The target is a helix-turn-helix transcriptional regulator from Mycobacteriales.

Target sequence: MPVPEASLSPQQRKERKMRRDAVGAAIRRARESANMTQDELADASGLSRPSIARIELGTSGVQIDRLFELADAMSTTPSALLADAERELARHNRP

Starting minibinder sequence: PSRRERERRARAAREIYRAAARVFNRLLQRFAEEARRRGGGSEELLREAERALRREFLRFLAALIRARASRRWIRRFIRLYRFNLRLIRRALRS

Backbone model:
Amino acid sequence: MPVPEASLSPQQRKERKMRRDAVGAAIRRARESANMTQDELADASGLSRPSIARIELGTSGVQIDRLFELADAMSTTPSALLADAERELARHNRP
Amino acid sequence: PSRRERERRARAAREIYRAAARVFNRLLQRFAEEARRRGGGSEELLREAERALRREFLRFLAALIRARASRRWIRRFIRLYRFNLRLIRRALRS
């Protein structure tokens, strides 16, 4: 059962936002590497272009099933996308 | 063609494209795993992968043509094929 945003500590909200941002950036990088516009990714993945835009900006999370659809559309894997996101999070922890 | 027919053709093209993307990605991942299992890529494995990808490319291209997909969809599909070909070559040669 998902934890409502209002019940999260300030630190938990910050960490949640950081993870959304990292995953969104990884998806954007993968899309650009595949030479796709957001519209083309929408067509290829079944998501709407506004949803892709929100995911890439980190204003919305991505459901796991949708991550698989995005990965197939971009010729990659969910694990590769998450690994890229983890590298980004490690960079943000540097002083 | 009517608006309804153009929309029907676009939906069909989209579904064919999505199926092809899944098939190409499955092939890419299978051959990458096989290369890992063999201790690296080889010229033989690369030729096998290229033949498999070309076979699927032609199959899905024929489907797009039968569905009367627009030139825009055909161009997108050719780009997808070329991208996967580059990825296969990178995985199996370098």

All structures here are computer models, and every effect on binding is predicted from them rather than measured.

What happens when the binder takes two mutations, Phe60 to Ala and Arg76 to Ile? Phe60, in helix 2, has no lasting target contact, while Arg76, in helix 3, forms salt bridges with target Glu40 and Asp43.

Result: Predicted affinity increases, and this variant becomes the reference, the design to beat. Ile76 gives up both salt bridges but still rests against Glu40, and Ala60 stays off the target. The binder shifts, and its Arg14 gains a hydrogen bond to the backbone of target Asp43. The new seating may outweigh the lost bridges, though neither mutation can be credited alone.

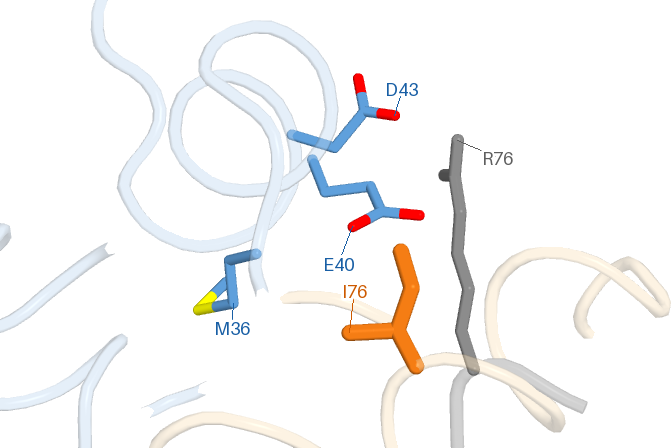
Arg76 to Ile near target Met36, Glu40 and Asp43, with the old side chain gray, the new one orange and target residues blue. Dashes in these pictures mark polar contacts in a single prediction; the discussion ignores those that don't recur across predictions.

What about Ala21 to Gly, in binder helix 1? The alanine lies against target Ser75 and hydrogen-bonds to it through its own backbone.

Result: The mutation is predicted to be advantageous and joins the reference. Gly21 keeps the hydrogen bond without the packing. Glycine usually destabilizes a helix, but here even a methyl group may crowd Ser75.

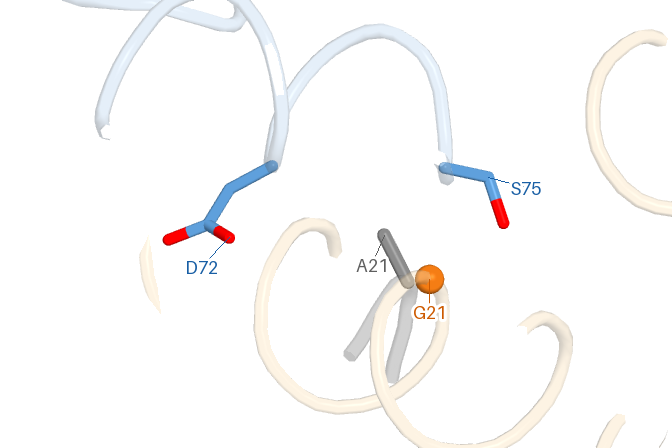
Ala21 to Gly beside target Asp72 and Ser75.

How does the binder respond to Arg72 to Tyr together with Ile76 to Asn? Arg72, in helix 3, pairs with target Asp43 and bonds to the backbone of Asp39, while Ile76 leans on Glu40.

Result: Predicted affinity decreases sharply, and no reliable bound arrangement emerges. Removing both a positive charge and a hydrophobic contact may loosen the hold on this acidic stretch, but that is only a guess.

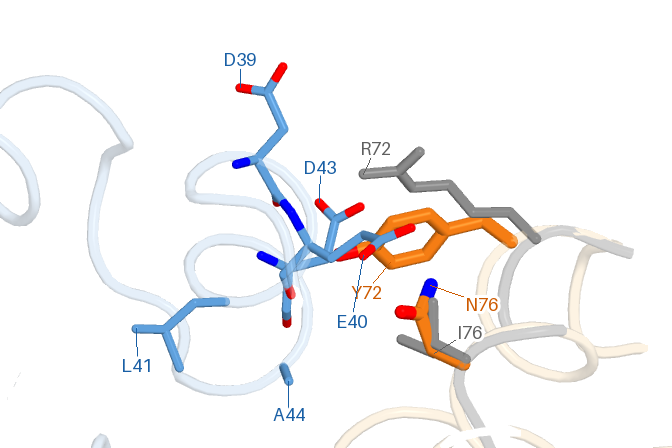
Arg72 to Tyr and Ile76 to Asn, overlaid on the earlier pose near target Asp39, Glu40 and Asp43.

What does Phe83 to His do? This ring in binder helix 3 covers target Ser33 and Ala34.

Result: The mutation is predicted to be tolerated, with no clear gain, so Phe83 stays. Histidine covers the same residues and adds a hydrogen bond to the Ser33 backbone. A flat ring may matter more here than strong hydrophobicity.

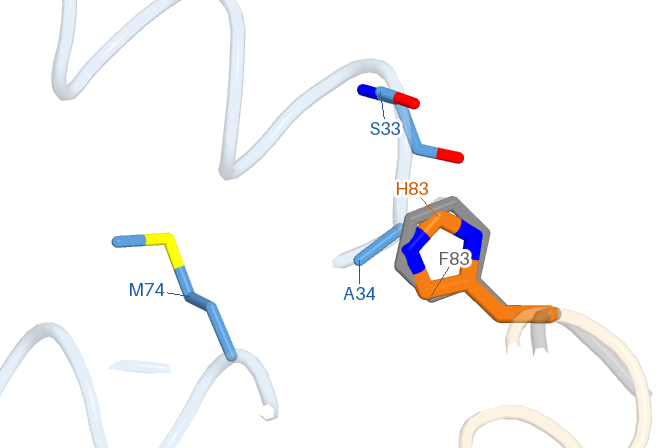
Phe83 to His beside target Ser33, Ala34 and Met74.

Suppose the binder takes Arg22 to Tyr and Asn84 to Gln: what follows? Arg22, in helix 1, forms a salt bridge with target Asp72, and Asn84, in helix 3, hydrogen-bonds to target Ser75.

Result: Predicted affinity decreases. Gln84 makes additional contacts with Ser75, but Tyr22 only grazes Asp72. The lost charge pair is a plausible cause, although the glutamine may contribute.

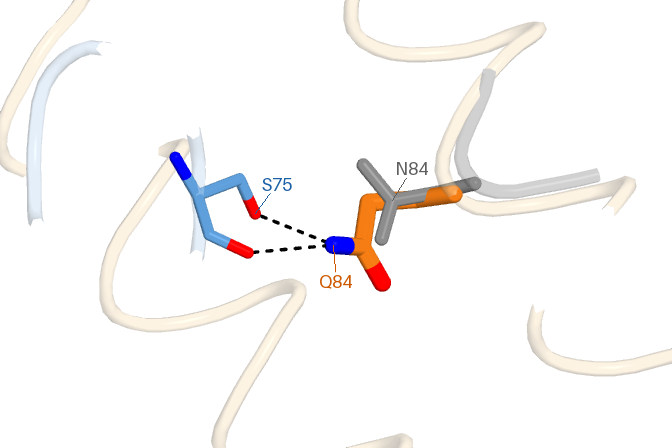
Asn84 to Gln beside target Ser75.

What comes of Tyr17 to Trp, in binder helix 1? The tyrosine sits against target Ala44 and Ala73 and hydrogen-bonds to the Ala73 backbone.

Result: This mutation is predicted to be severely damaging. Trp17 makes the same contacts, while far along the interface binder Arg86 loses its bond to the backbone of target Ser33. The bulkier ring may disturb the fit, but the contacts do not explain so large a drop.

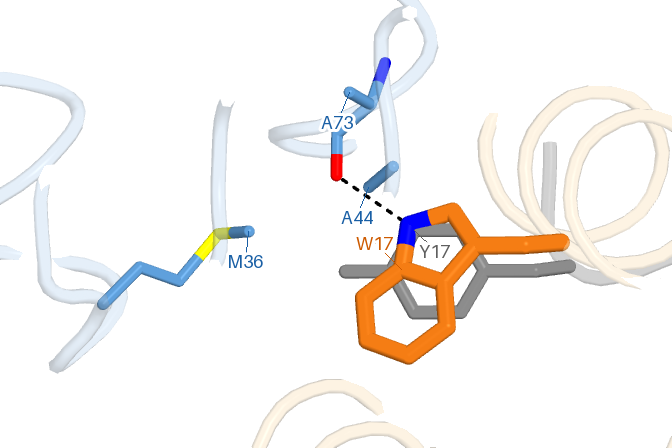
Tyr17 to Trp among target Met36, Ala44 and Ala73.

How do Arg75 to Tyr and Leu80 to Ile fare, both in binder helix 3? Arg75 has no persistent target contact, and Leu80 touches target Ser75.

Result: There is a large decrease in predicted affinity. Tyr75 remains off the target, Ile80 touches Met74 as well as Ser75, and binder Asn25 stops packing against Ser75. Isoleucine's branching near the backbone could fit poorly, or less positive charge could weaken attraction to this acidic site; the contacts do not settle it.

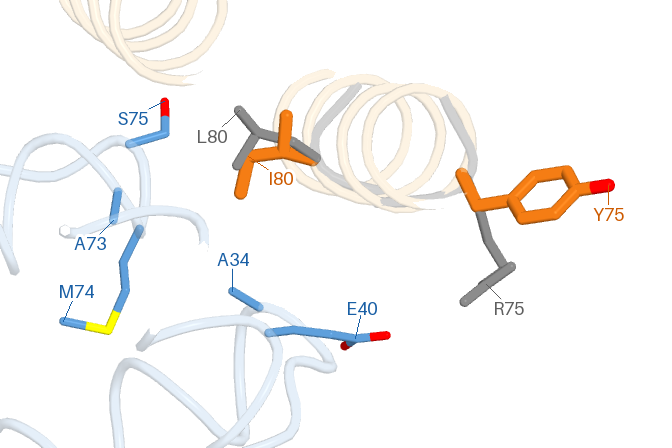
Leu80 to Ile and Arg75 to Tyr, with target Ala34, Glu40, Met74 and Ser75.

What if the binder combines Gly21 to Ala with Phe83 to Arg? Gly21 bonds through its backbone to target Ser75, and Phe83 lies over target Ser33 and Ala34.

Result: The pair is predicted to be very damaging. Ala21 presses on Ser75 again, while Arg83 leaves Ser33 and bonds to the Met74 backbone. Binder Asn25 and Arg86 both lose hydrogen bonds to the target backbone. Alanine was already the less favored choice at 21, and losing the ring probably adds to the cost.

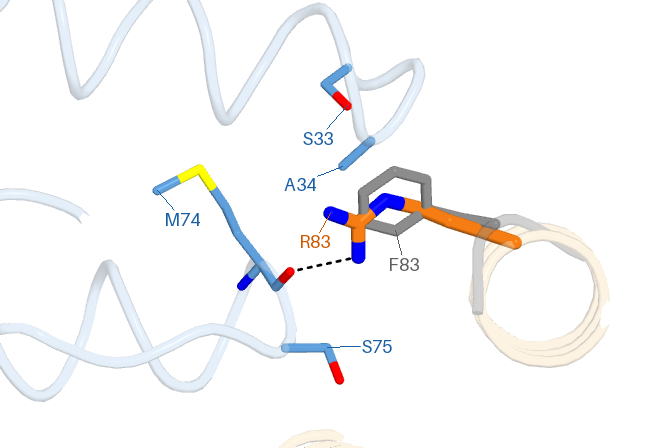
Phe83 to Arg near target Ser33, Ala34, Met74 and Ser75.

What is the effect of Tyr17 to His with Arg79 to Lys? Binder Tyr17 contacts target Ala44 and Ala73, while Arg79, in helix 3, pairs with target Glu40 and bonds to the Asn35 backbone.

Result: Predicted affinity increases, and both mutations enter the reference. His17 preserves the tyrosine's contacts, including the hydrogen bond to Ala73. Lys79 retains the salt bridge and backbone bond, and now packs against Glu40 instead of Asn35. Smaller side chains doing the same jobs may let the surfaces settle together, though either mutation could be responsible.

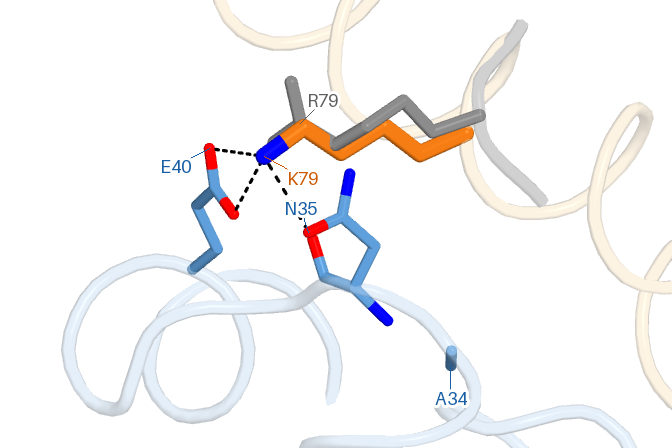
Arg79 to Lys near target Ala34, Asn35 and Glu40.

What does a charge reversal, Arg22 to Glu, do? Binder Arg22 lies against target Asp72 and forms a salt bridge with it.

Result: Predicted affinity decreases steeply. Glu22 makes no lasting target contact, and nearby binder Arg18 loses its hold on target Ser45 and Glu69. Repulsion from Asp72 is the likely reason, and the earlier Tyr22 variant is also consistent with a need for positive charge here.

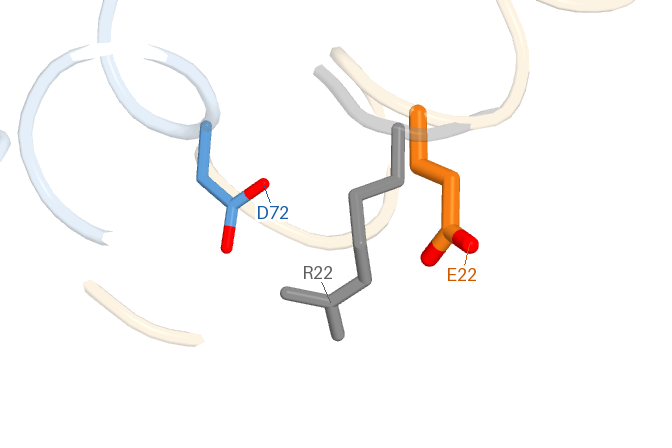
Arg22 to Glu opposite target Asp72.

How about Asn25 to Ala along with Asn84 to Arg? Binder Asn25, in helix 1, bonds to the backbone of target Ser75 and touches Ser75 and Thr76; Asn84 also hydrogen-bonds to Ser75.

Result: The combination is predicted to be damaging. Ala25 still touches Thr76 and bonds to Ser75 through its own backbone, but no longer packs against that serine. Arg84 adds contacts with Ser75, as glutamine did, again without a net gain. The missing amide at 25 or the extra length at 84 could be the cause.

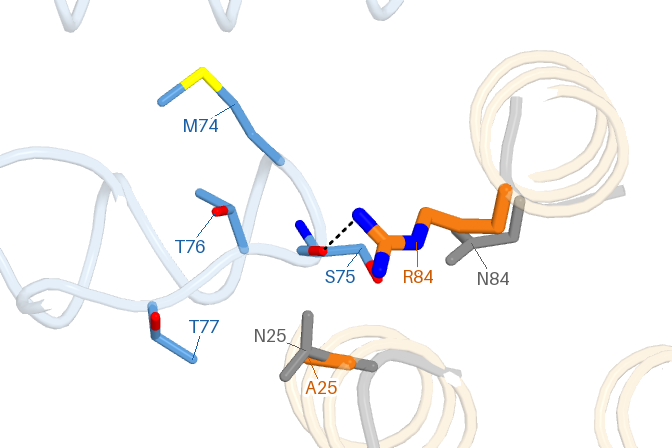
Asn25 to Ala and Asn84 to Arg along target Met74, Ser75, Thr76 and Thr77.

Where do Arg72 to His and Phe83 to Glu lead? Binder Arg72 pairs with target Asp43, and Phe83 covers target Ser33 and Ala34.

Result: A major decrease in affinity is predicted, and the binder cannot be placed with confidence. Histidine is mostly uncharged, and glutamate brings a negative charge to a patch that has suited rings, so both may weaken the hold of helix 3.

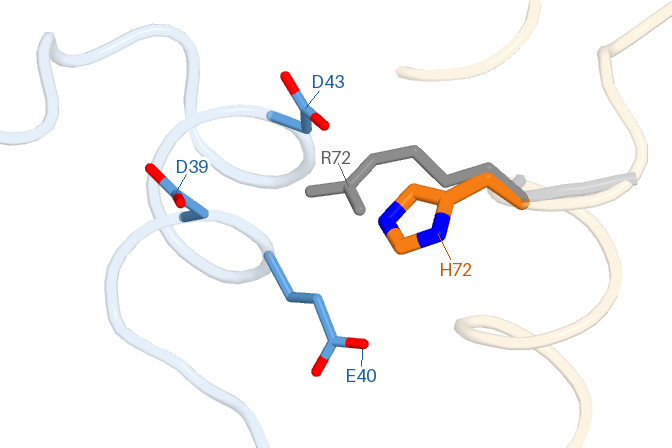
Arg72 to His, overlaid on the earlier pose near target Asp39, Glu40 and Asp43.

What happens with Phe24 to Tyr and Phe83 to Arg? Binder Phe24, in helix 1, only brushes target Ser75, while Phe83 rests on Ser33 and Ala34.

Result: This variant is predicted to be highly damaging. Tyr24 packs against Ser75, and binder Asn25 moves its hydrogen bond from Ser75 to target Thr76. Arg83 again abandons Ser33, bonding to the backbone of Met74 and Ser75. Two poor variants now share this arginine, which casts suspicion on it, though neither tests it alone.

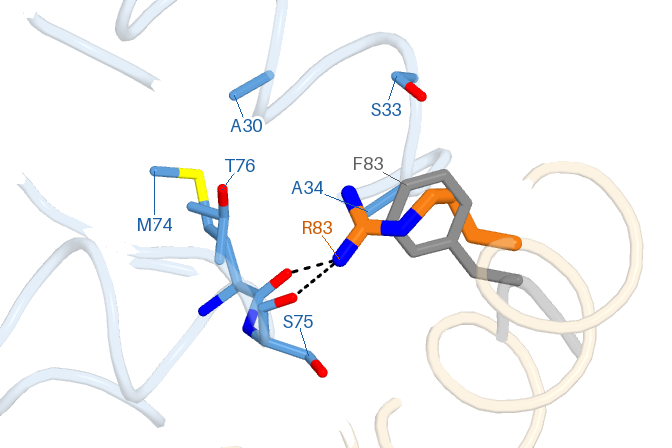
Phe83 to Arg near target Ser33, Ala34, Met74 and Ser75.

What does Trp73 to Ile change, in binder helix 3? The tryptophan spans target Asp43 and Ala44.

Result: Predicted affinity is essentially unchanged, and the reference keeps Trp73. Ile73 reaches only Asp43, but binder Arg14 and Ile76 now pack there too, with Arg14 giving up its backbone hydrogen bond. These neighbors may compensate for the missing bulk.

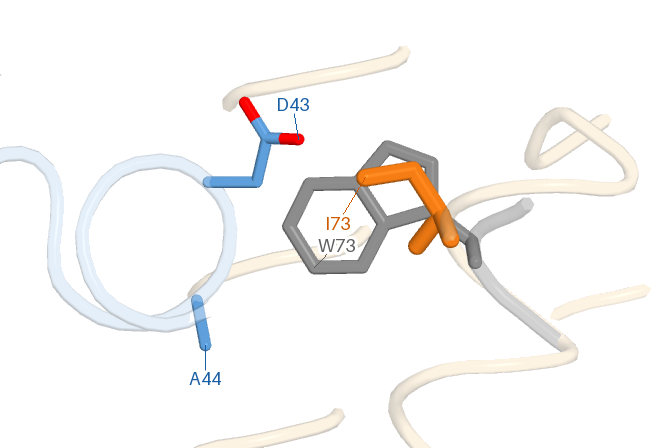
Trp73 to Ile beside target Asp43 and Ala44.

How does the binder fare with Arg72 to Tyr and Phe83 to Tyr? Arg72 supplies the salt bridge to target Asp43, and Phe83 the ring over target Ser33 and Ala34.

Result: The pair is predicted to be tolerated, leaving the reference as it is. Tyr83 preserves the ring's contacts. Tyr72 lies against Glu40 and Asp43 and hydrogen-bonds to Asp43, apparently standing in for the salt bridge. This suggests that Asn76 contributed to the earlier poor outcome with Tyr72, although the surrounding sequence differs.

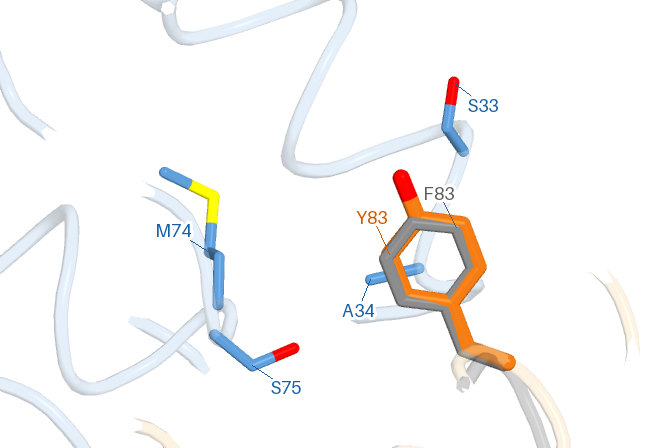
Phe83 to Tyr beside target Ser33 and Ala34.

What follows from Arg72 to Glu and Lys79 to Gln? These binder residues pair with target Asp43 and Glu40, respectively, and Lys79 also bonds to the Asn35 backbone.

Result: Predicted affinity decreases greatly, and the binder adopts a different pose. Glu72 now meets target Phe68, Thr77, Pro78 and Ser79, while Gln79 meets Ser79 and Leu82. Reversing one charge and removing another probably drives helix 3 off the acidic patch.

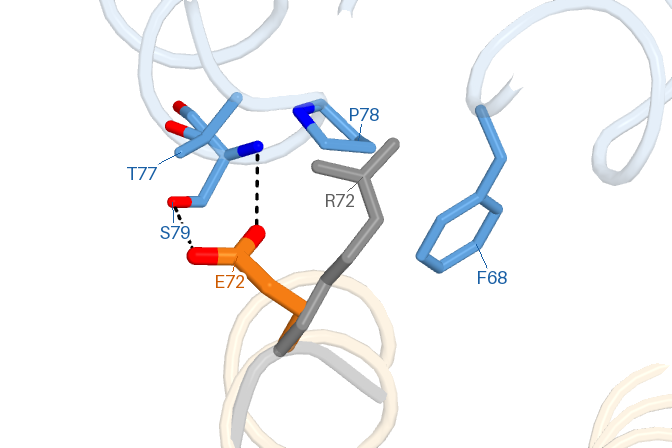
Arg72 to Glu, with the earlier binder overlaid on the new pose near target Phe68, Thr77, Pro78 and Ser79.

What do Leu80 to Lys and Asn84 to Glu bring? Binder Leu80 nestles against target Met74 and Ser75, and Asn84 hydrogen-bonds to Ser75.

Result: The mutations are predicted to be strongly damaging, and no dependable pose is found. Placing two charges against an uncharged part of the target may cost more in lost hydration than it returns, but there are no contacts to confirm this.

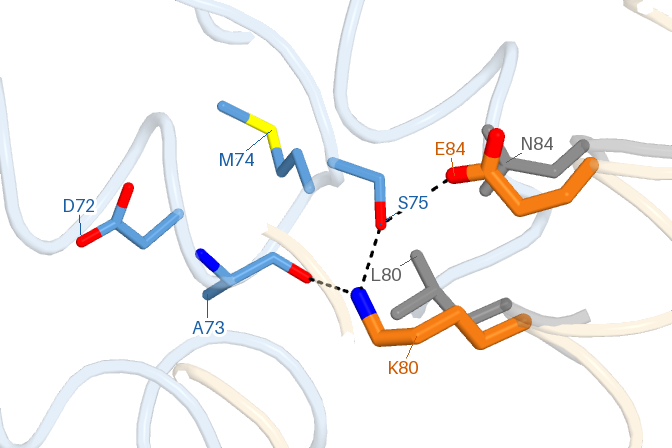
Leu80 to Lys and Asn84 to Glu near target Asp72, Ala73, Met74 and Ser75.

The best design overall carries Tyr17 to His, Ala21 to Gly, Phe60 to Ala, Arg76 to Ile and Arg79 to Lys. Its interface is modelled with confidence, and its predicted affinity is far above that of the starting design.

Final sequence: PSRRERERRARAAREIHRAAGRVFNRLLQRFAEEARRRGGGSEELLREAERALRREFLRALAALIRARASRRWIRIFIKLYRFNLRLIRRALRS

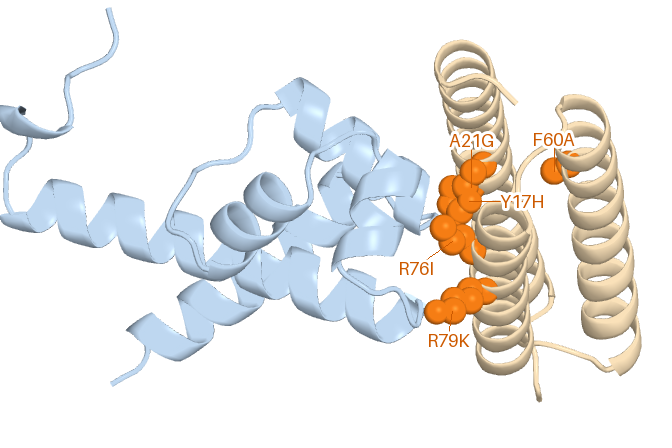
The final complex, with the target pale blue, the binder pale orange and side chains that differ from the start as orange spheres.

The predictions favor a binder that meets this target's acidic residues with positive charges from helices 1 and 3. The clearest case is binder Arg22 opposite target Asp72. Lys79 pairs with target Glu40, and Arg72 with Asp43, where a hydrogen-bonding tyrosine also appears acceptable. Binder Arg14, Arg18 and Arg86, never varied, add hydrogen bonds to the target backbone.

Elsewhere the predictions favor a close fit. On the binder, that means a modest hydrogen-bonding ring at 17 against target Ala44 and Ala73, and Gly21, Asn25, Leu80 and Asn84 around target Ser75. It also means an aromatic ring at 83 over target Ser33 and Ala34, Ile76 against target Glu40, and tryptophan or isoleucine at 73 against target Asp43.

The predictions argue most directly against glutamate at binder position 22 and tryptophan at 17. On the weaker evidence of paired mutations, they also discourage glutamate at 72, asparagine at 76, charged residues at 80 or 83, and longer side chains at 84, even when these add contacts.